Substitutions in an antibody Fv modeled against SigJ

The target is the Streptomyces ECF RNA polymerase sigma factor SigJ, possibly a single domain of it: MSKVEEFEELRPLLFSIAYRILGSVGEAEDAVQETWLRFDTSATRPVSAKGFLSATVTRIAIDVLRSARVRREKYVGPCCPSRS

The starting Fv, with VH and VL each numbered sequentially, is: VH: QVQLPESGPRLVKPSETLSLTCSVSGESDFSDKHLWTWIRQHPGKGLEWIGNIYNPRLTAYSPSLKTRLTISIDTSKNQFYLRLNSATAADTAVYYCARSVQKRDSDGDPKIEEPVWGQGTTVTVSS VL: DIVMTQSPLSLPVTPGEPASISCRSSQSMLNALGIKLIDWYLQKPGQSPQLLIYLSSNRASGVPDRFSGSGSGTYFTLKISRVEAEDVGVYYCMQLGSYPYTFGQGTKVEIK

The two are predicted to dock like this:
Amino acid sequence: MSKVEEFEELRPLLFSIAYRILGSVGEAEDAVQETWLRFDTSATRPVSAKGFLSATVTRIAIDVLRSARVRREKYVGPCCPSRS
Amino acid sequence: QVQLPESGPRLVKPSETLSLTCSVSGESDFSDKHLWTWIRQHPGKGLEWIGNIYNPRLTAYSPSLKTRLTISIDTSKNQFYLRLNSATAADTAVYYCARSVQKRDSDGDPKIEEPVWGQGTTVTVSS
Amino acid sequence: DIVMTQSPLSLPVTPGEPASISCRSSQSMLNALGIKLIDWYLQKPGQSPQLLIYLSSNRASGVPDRFSGSGSGTYFTLKISRVEAEDVGVYYCMQLGSYPYTFGQGTKVEIK
């Protein structure tokens, strides 16, 4: 089974995981697409495609959530007021 | 406010196609930005997941139903469909549709709200 | 298919007392990043199911804080700290770690 075929079988499961973390269809879809890119460019085939892809989409989703929070928070520097 | 009434025949003959429609009313744009789900509940039994769709190309079906099952959406009509071919008595159940709702709290973090559910519709496949 | 086994199947309760429902999965619901791929639903008498807890421990919006979820691996628990009359119904766990998504048999909570 090719990488593409393995990924496409698992795509809806990966989407469900990302959606539960992100609460957004669009962001979950983006996380799943990024997961494909990391899987496609991997030099080695993981022992478990499901395990690798599930972990990868989870990490991407958590990183997306964390990055959005950073963008929303005001800067709190020692000498400078925050920009709103 | 948003309602998802299910409709379709309540009695289906064996070997015929079970067809249900979930209509969205009471709120804004029906779009491909929602996750849609069909679940069913057999008489006196628990819940069974049937399938999901979030856009016309991305569906997930229960493997036991996959060969007979089509789930689809029509955004122009605000409708979500279930089609199950070759019905048998084992398909007798209450069928629920659900739409997942995207929400963010006051800090902008995602918060999963309870999905909007249909009332459920009983379909009997008479043997 | 992953089998979800709930205990107890019937749980008579007195209002004001705590309740605990367990759910055991035939495979681990814990992914490599520590995310627990299990939800809890309540179906009140004559109603559609409603989501209570997602990913083991997160309350859905509008769910009272008397509901809490915990667990890891193959064993998960839903707790109600003080049962109220409106909490009666059938509680289901559901796994989302593998297709098909599968529910437990349900736990019927009812007033003694």

All structures and binding effects described here are computed rather than measured, and may be mistaken.

Predicted binding of the target deteriorates with phenylalanine in place of VL Ile35, in CDR-L1. The isoleucine rests against the target's Thr58 and Ile62. With phenylalanine the complex cannot be modeled reliably, so the new contacts are unknown, although a rigid ring may simply be too large for this spot. The starting design remains the running best.

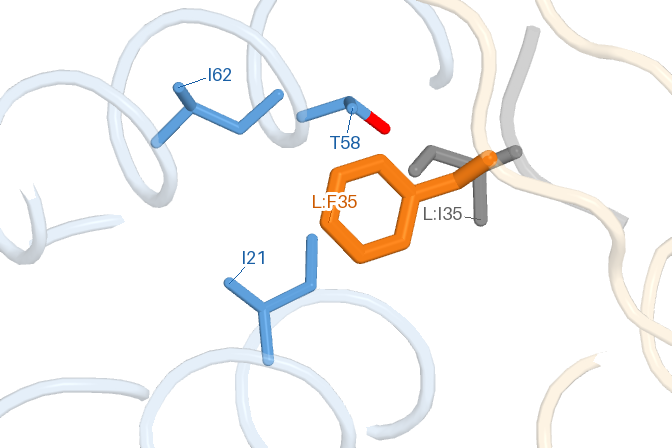
Phenylalanine in place of VL Ile35 near the target's Ile21, Thr58 and Ile62, with the old side chain gray, the new one orange and target residues blue. Only one of the repeated predictions is pictured each time, with dashes for its possible hydrogen bonds; the description keeps to bonds found in a majority of the models.

For glutamate in place of VH Asp109, in CDR-H3, the affinity prediction shows no departure from the running best. Both acids form salt bridges with the target's Arg69 and Arg72, and the longer glutamate also lies along Arg69. VH Gln102 gains a hydrogen bond to the backbone of target Gly23, while VH Asp107 loses its backbone hydrogen bond to Arg72. The arginines appear to accept either length of acid, and the aspartate stays.

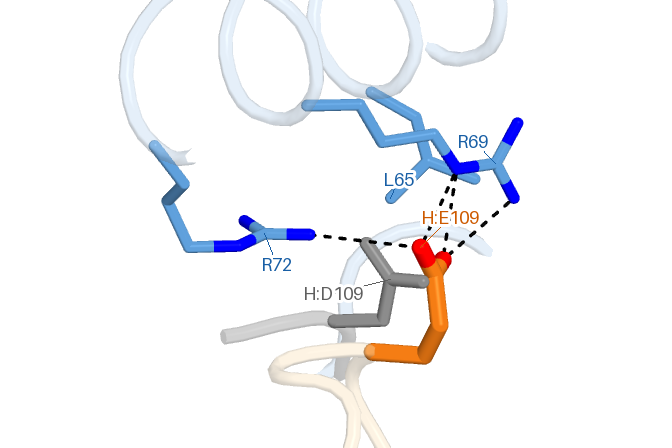
Glutamate in place of VH Asp109, with the target's Leu65, Arg69 and Arg72.

The next candidate has phenylalanine in place of VH Leu58, in CDR-H2, and glutamate in place of VL Leu33, in CDR-L1. Its predicted affinity increases greatly. VL Leu33 offers only nonpolar contact to the target's Thr58 and Arg59, whereas glutamate keeps both neighbors, reaches Ala55 and forms a salt bridge with Arg59. VH Leu58 touches the target's Arg11, Pro12 and Phe15, but phenylalanine retains only Arg11. The new charge pair is a plausible source of the gain, though neither substitution is tested alone. Both are carried forward in the new running best.

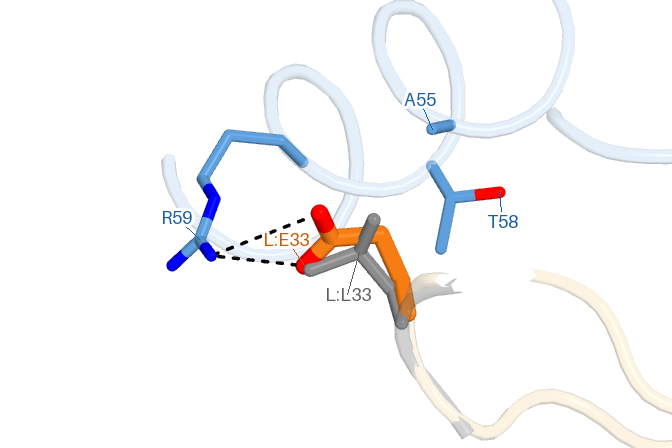
Glutamate in place of VL Leu33, with the target's Ala55, Thr58 and Arg59.

Relative to the running best, a candidate with phenylalanine in place of VH Tyr54 (CDR-H2) and glycine in place of VL Ser98 (CDR-L3) is predicted to bind worse. The tyrosine sits against the target's Phe15, Val25 and Glu29, and without its hydroxyl the ring no longer contacts Val25. Glycine gives up the serine's hydrogen bond to target Lys50 and only grazes that residue and Leu13. New hydrogen bonds from VH Gln102 to the target backbone and from VL Asn31 to target Ser54 apparently do not compensate. Either substitution could be responsible, and neither is kept.

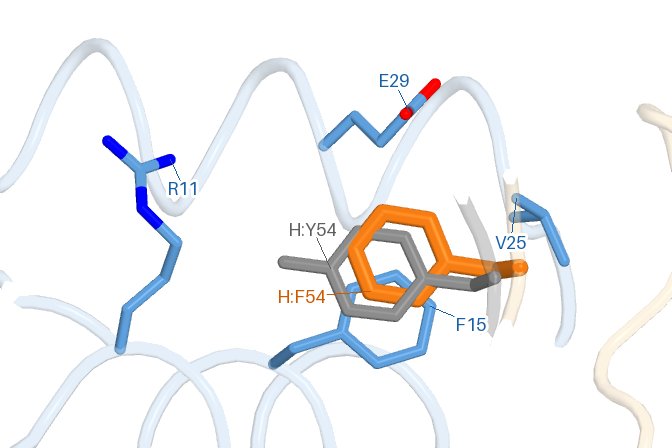
Phenylalanine in place of VH Tyr54, with the target's Arg11, Phe15, Val25 and Glu29.

When tryptophan in place of VH Tyr54 is modeled together with glutamine in place of VH Asp109, the complex is destabilized. The larger ring keeps the target's Phe15 and Val25 and reaches Ser16 and Tyr19, but leaves Glu29. Neutral glutamine forfeits the salt bridges to Arg69 and Arg72, merely brushing the target's Leu65 and Arg69. The Fv also moves on the target. In CDR-H1, VH Lys33 loses its contact with Val25 and its salt bridge to Glu29, and VH Leu35 parts from Phe15. Lost charge pairing and added bulk may both contribute, and the running best stands.

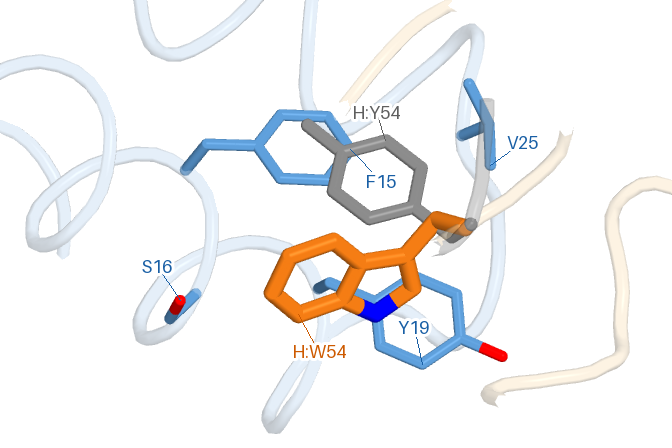
Tryptophan in place of VH Tyr54, with the old binder laid onto the new pose and the target's Phe15, Ser16, Tyr19 and Val25 drawn.

Where glutamate is put in place of VL Ser98, predicted affinity is preserved. The serine's hydrogen bond to target Lys50 becomes a salt bridge. The charges are complementary, but pairing with a flexible lysine may repay little more than the cost of stripping water from both groups. Serine is retained.

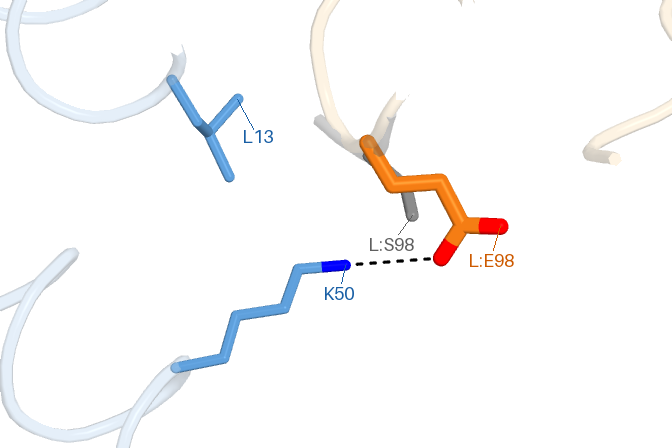
Glutamate in place of VL Ser98, with the target's Leu13 and Lys50.

With asparagine in place of VH Lys33 and tyrosine in place of VH Phe58, modeled binding deteriorates. The lysine lies against target Val25 and pairs with Glu29, whereas the shorter, neutral asparagine makes only a backbone hydrogen bond to Tyr19. The new tyrosine adds the target's Phe15 and Glu29 to the existing Arg11 contact. The Fv settles differently, with VH Arg57 taking over the Glu29 salt bridge, VH Leu35 leaving Phe15 and Tyr19, and VH Tyr54 leaving Val25. This rearrangement seems a poor trade, but it cannot be assigned to one substitution. Both are dropped.

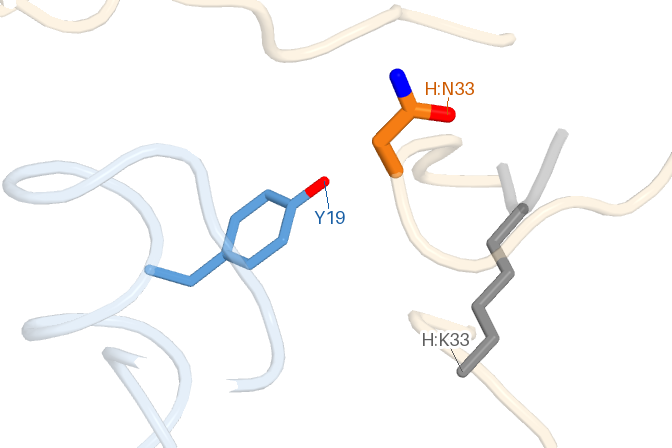
Asparagine in place of VH Lys33, with the old binder laid onto the new pose and the target's Tyr19 drawn.

For leucine in place of VL Tyr99, in CDR-L3, the affinity prediction is an improvement over the running best. In that design the tyrosine contacts only the target's Pro12, and leucine does the same, while VL Asn31 gains a hydrogen bond to target Ser54. A smaller aliphatic side chain may be enough to cover the nonpolar proline ring and may let the light chain sit more favorably, though the local contacts do not explain the gain by themselves. This candidate becomes the running best.

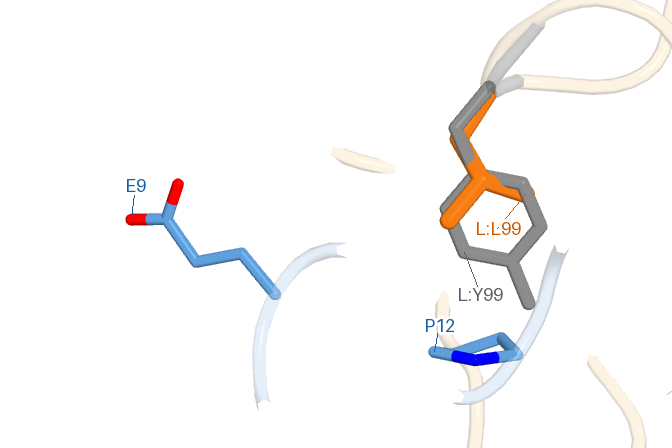
Leucine in place of VL Tyr99, with the target's Glu9 and Pro12.

Predicted affinity is maintained in the variant with serine in place of VH Asp107, in CDR-H3. The aspartate bonds to target Arg72 through the backbone rather than through a salt bridge, and serine makes only glancing contact with that arginine. Neither this hydrogen bond nor the charge at this position appears essential. The running best is unchanged.

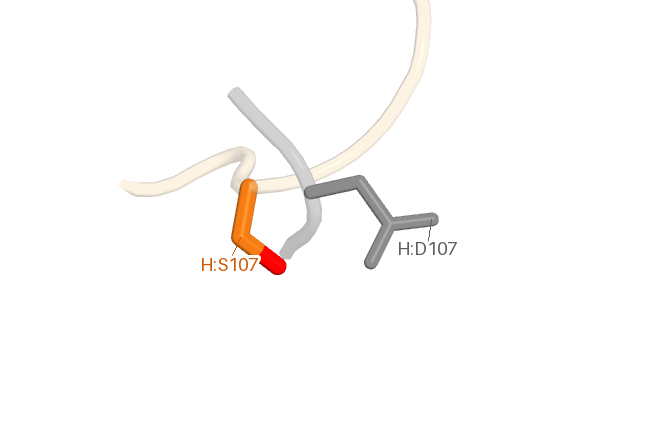
Serine in place of VH Asp107, with no target residue near enough to be drawn.

Relative to the running best, phenylalanine in place of VL Tyr101, in CDR-L3, is expected to bind about the same. The tyrosine hydrogen-bonds to target Ser16 and to the backbone of Pro12. Phenylalanine cannot, but it settles against the target's Leu13 and Ser16, and VL Leu99 also reaches Leu13. The added nonpolar contact may offset the lost bonds. Tyrosine stays.

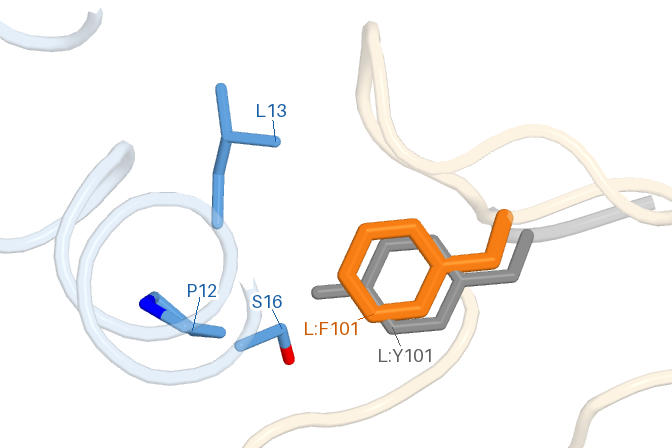
Phenylalanine in place of VL Tyr101, with the target's Pro12, Leu13 and Ser16.

When phenylalanine in place of VL Leu37, in CDR-L1, is modeled, the complex is destabilized. Both side chains contact target Ile17, so the ring finds no new partner, and the Fv is displaced. VH Lys33 loses the target's Val25 and Glu29, and VH Leu35 loses Phe15, although VH Lys33 and His34 gain backbone hydrogen bonds to Tyr19. Extra bulk on the light-chain side thus seems to disturb the heavy chain's fit. Leucine is kept.

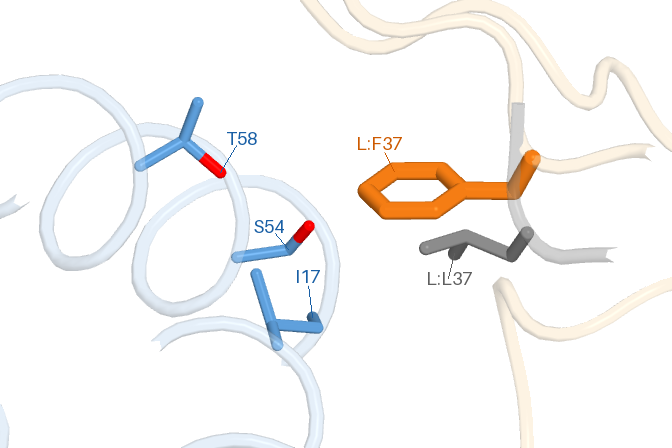
Phenylalanine in place of VL Leu37, with the target's Ile17, Ser54 and Thr58.

Where asparagine in place of VH His34, in CDR-H1, accompanies phenylalanine in place of VL Leu37, predicted affinity falls sharply. Histidine and asparagine alike only skim target Val25, and the phenylalanine again contacts just Ile17. VH Lys33 and Leu35 lose the same contacts as with phenylalanine alone. The steeper decline suggests that His34 matters in this background, perhaps by supporting its loop, but its slight contact with the target does not account for the effect. Neither substitution is adopted.

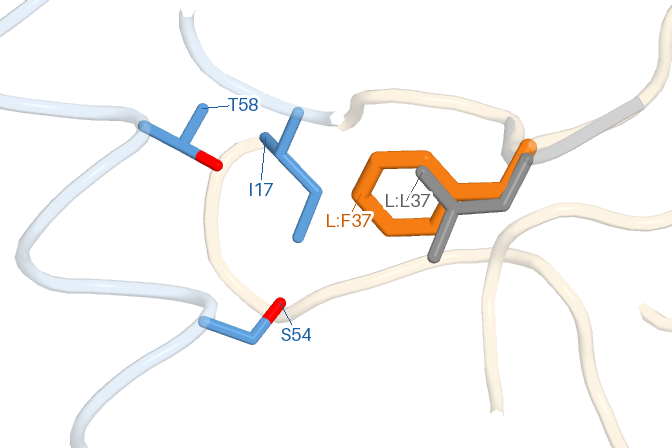
Phenylalanine in place of VL Leu37 in the candidate carrying VH Asn34, with the target's Ile17, Ser54 and Thr58.

Computed binding deteriorates with phenylalanine in place of VH Tyr54 and aspartate in place of VL Ser98. The aspartate lies against target Lys50 and replaces the serine's hydrogen bond with a salt bridge. The phenylalanine keeps the target's Phe15 but exchanges Val25 and Glu29 for Tyr19. As the Fv repositions, VH Arg57 pairs with Glu29 instead of VH Lys33, and VH Leu35 loses Phe15. Since glutamate is tolerated at VL position 98, the missing tyrosine hydroxyl is the likelier cause, though this pair does not isolate it. The running best stands.

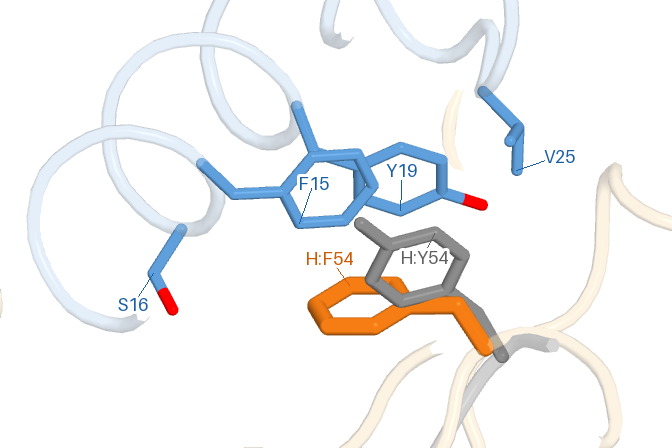
Phenylalanine in place of VH Tyr54, with the old binder laid onto the new pose and the target's Phe15, Ser16, Tyr19 and Val25 drawn.

For phenylalanine in place of both VH Tyr54 and VL Leu37, the affinity prediction is a decline from the running best. The VH ring again trades the target's Val25 and Glu29 for Tyr19, and the VL ring contacts only Ile17, as leucine does. The Fv is displaced, with the same losses at VH Lys33 and Leu35. The VL substitution is unfavorable by itself, so this result says little about VH Tyr54. Neither is carried forward.

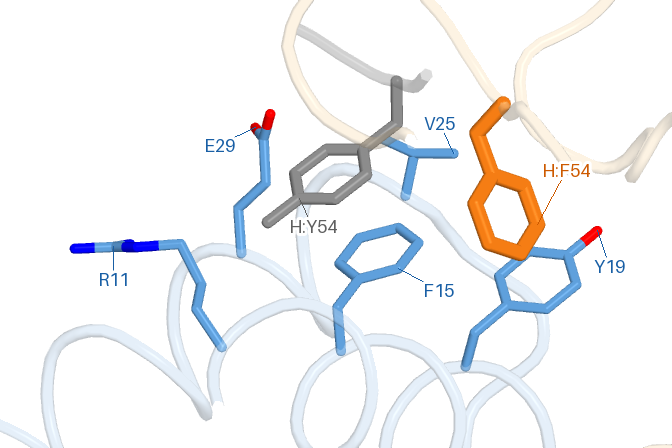
Phenylalanine in place of VH Tyr54, with the target's Arg11, Phe15, Tyr19, Val25 and Glu29.

Predicted affinity is maintained in the variant with valine in place of VL Ala32 and phenylalanine in place of VL Leu37, both in CDR-L1. The alanine hardly reaches target Ala55, whereas valine fits against Ala55, Thr58, Arg59 and Ile62. The phenylalanine now extends beyond Ile17 to the target's Arg20, Ile21 and Thr58. The Fv again moves, and VH Lys33 and Leu35 suffer the same losses, but the broader CDR-L1 contact appears to compensate. Valine therefore seems to cancel the cost of the ring without giving a net gain, and the running best is retained.

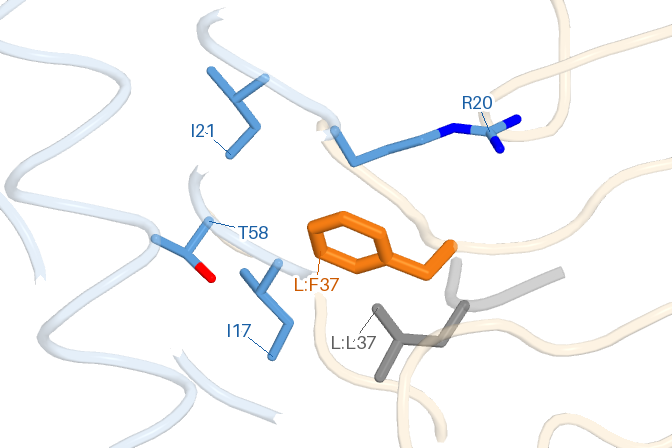
Phenylalanine in place of VL Leu37 in the candidate carrying VL Val32, with the target's Ile17, Arg20, Ile21 and Thr58.

The best design overall carries phenylalanine in place of VH Leu58, glutamate in place of VL Leu33 and leucine in place of VL Tyr99. Its interface is modeled with confidence, and it is predicted to bind far better than the starting Fv.

Its sequence is: VH: QVQLPESGPRLVKPSETLSLTCSVSGESDFSDKHLWTWIRQHPGKGLEWIGNIYNPRFTAYSPSLKTRLTISIDTSKNQFYLRLNSATAADTAVYYCARSVQKRDSDGDPKIEEPVWGQGTTVTVSS VL: DIVMTQSPLSLPVTPGEPASISCRSSQSMLNAEGIKLIDWYLQKPGQSPQLLIYLSSNRASGVPDRFSGSGSGTYFTLKISRVEAEDVGVYYCMQLGSLPYTFGQGTKVEIK

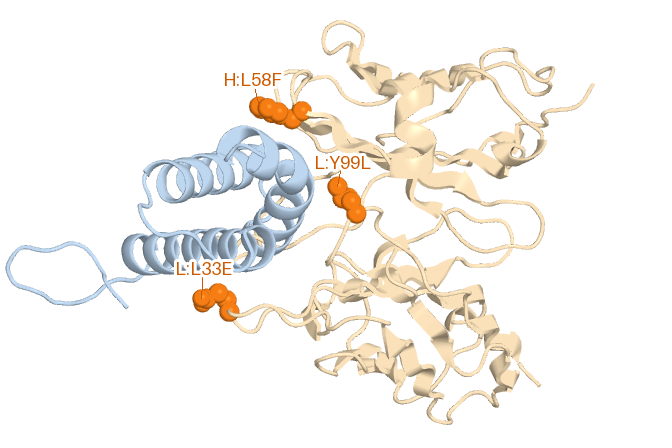
The whole final complex, with the target pale blue, the binder pale orange and the side chains that differ from the start shown as orange spheres.

The predictions favor a binder that meets the charges on this largely helical surface with opposite ones. VL Glu33, introduced together with VH Phe58 in the largest gain, pairs with target Arg59. Either acid serves at VH position 109 opposite Arg69 and Arg72, and VH Lys33 pairs with Glu29. The untested VL Asp39 and VH Arg104 pair with the target's Arg20 and Glu27, respectively. Not every polar contact needs strengthening or keeping, since an acid at VL position 98, serine at VH position 107 and phenylalanine at VL position 101 each make no clear difference.

Among the nonpolar contacts, the predictions favor leucine at VL position 99 over target Pro12, isoleucine at VL position 35 beside Thr58, and leucine at VL position 37 against Ile17. They also support keeping VH Tyr54 against Phe15, Val25 and Glu29, although it is only ever replaced alongside another substitution. They disfavor phenylalanine at VL position 35, phenylalanine at VL position 37 unless VL Val32 accompanies it, and, in the one pairing tried, asparagine at VH position 34. Changes that pull VH Lys33 and Leu35 away from the target's Val25, Glu29 and Phe15 at best break even in predicted binding.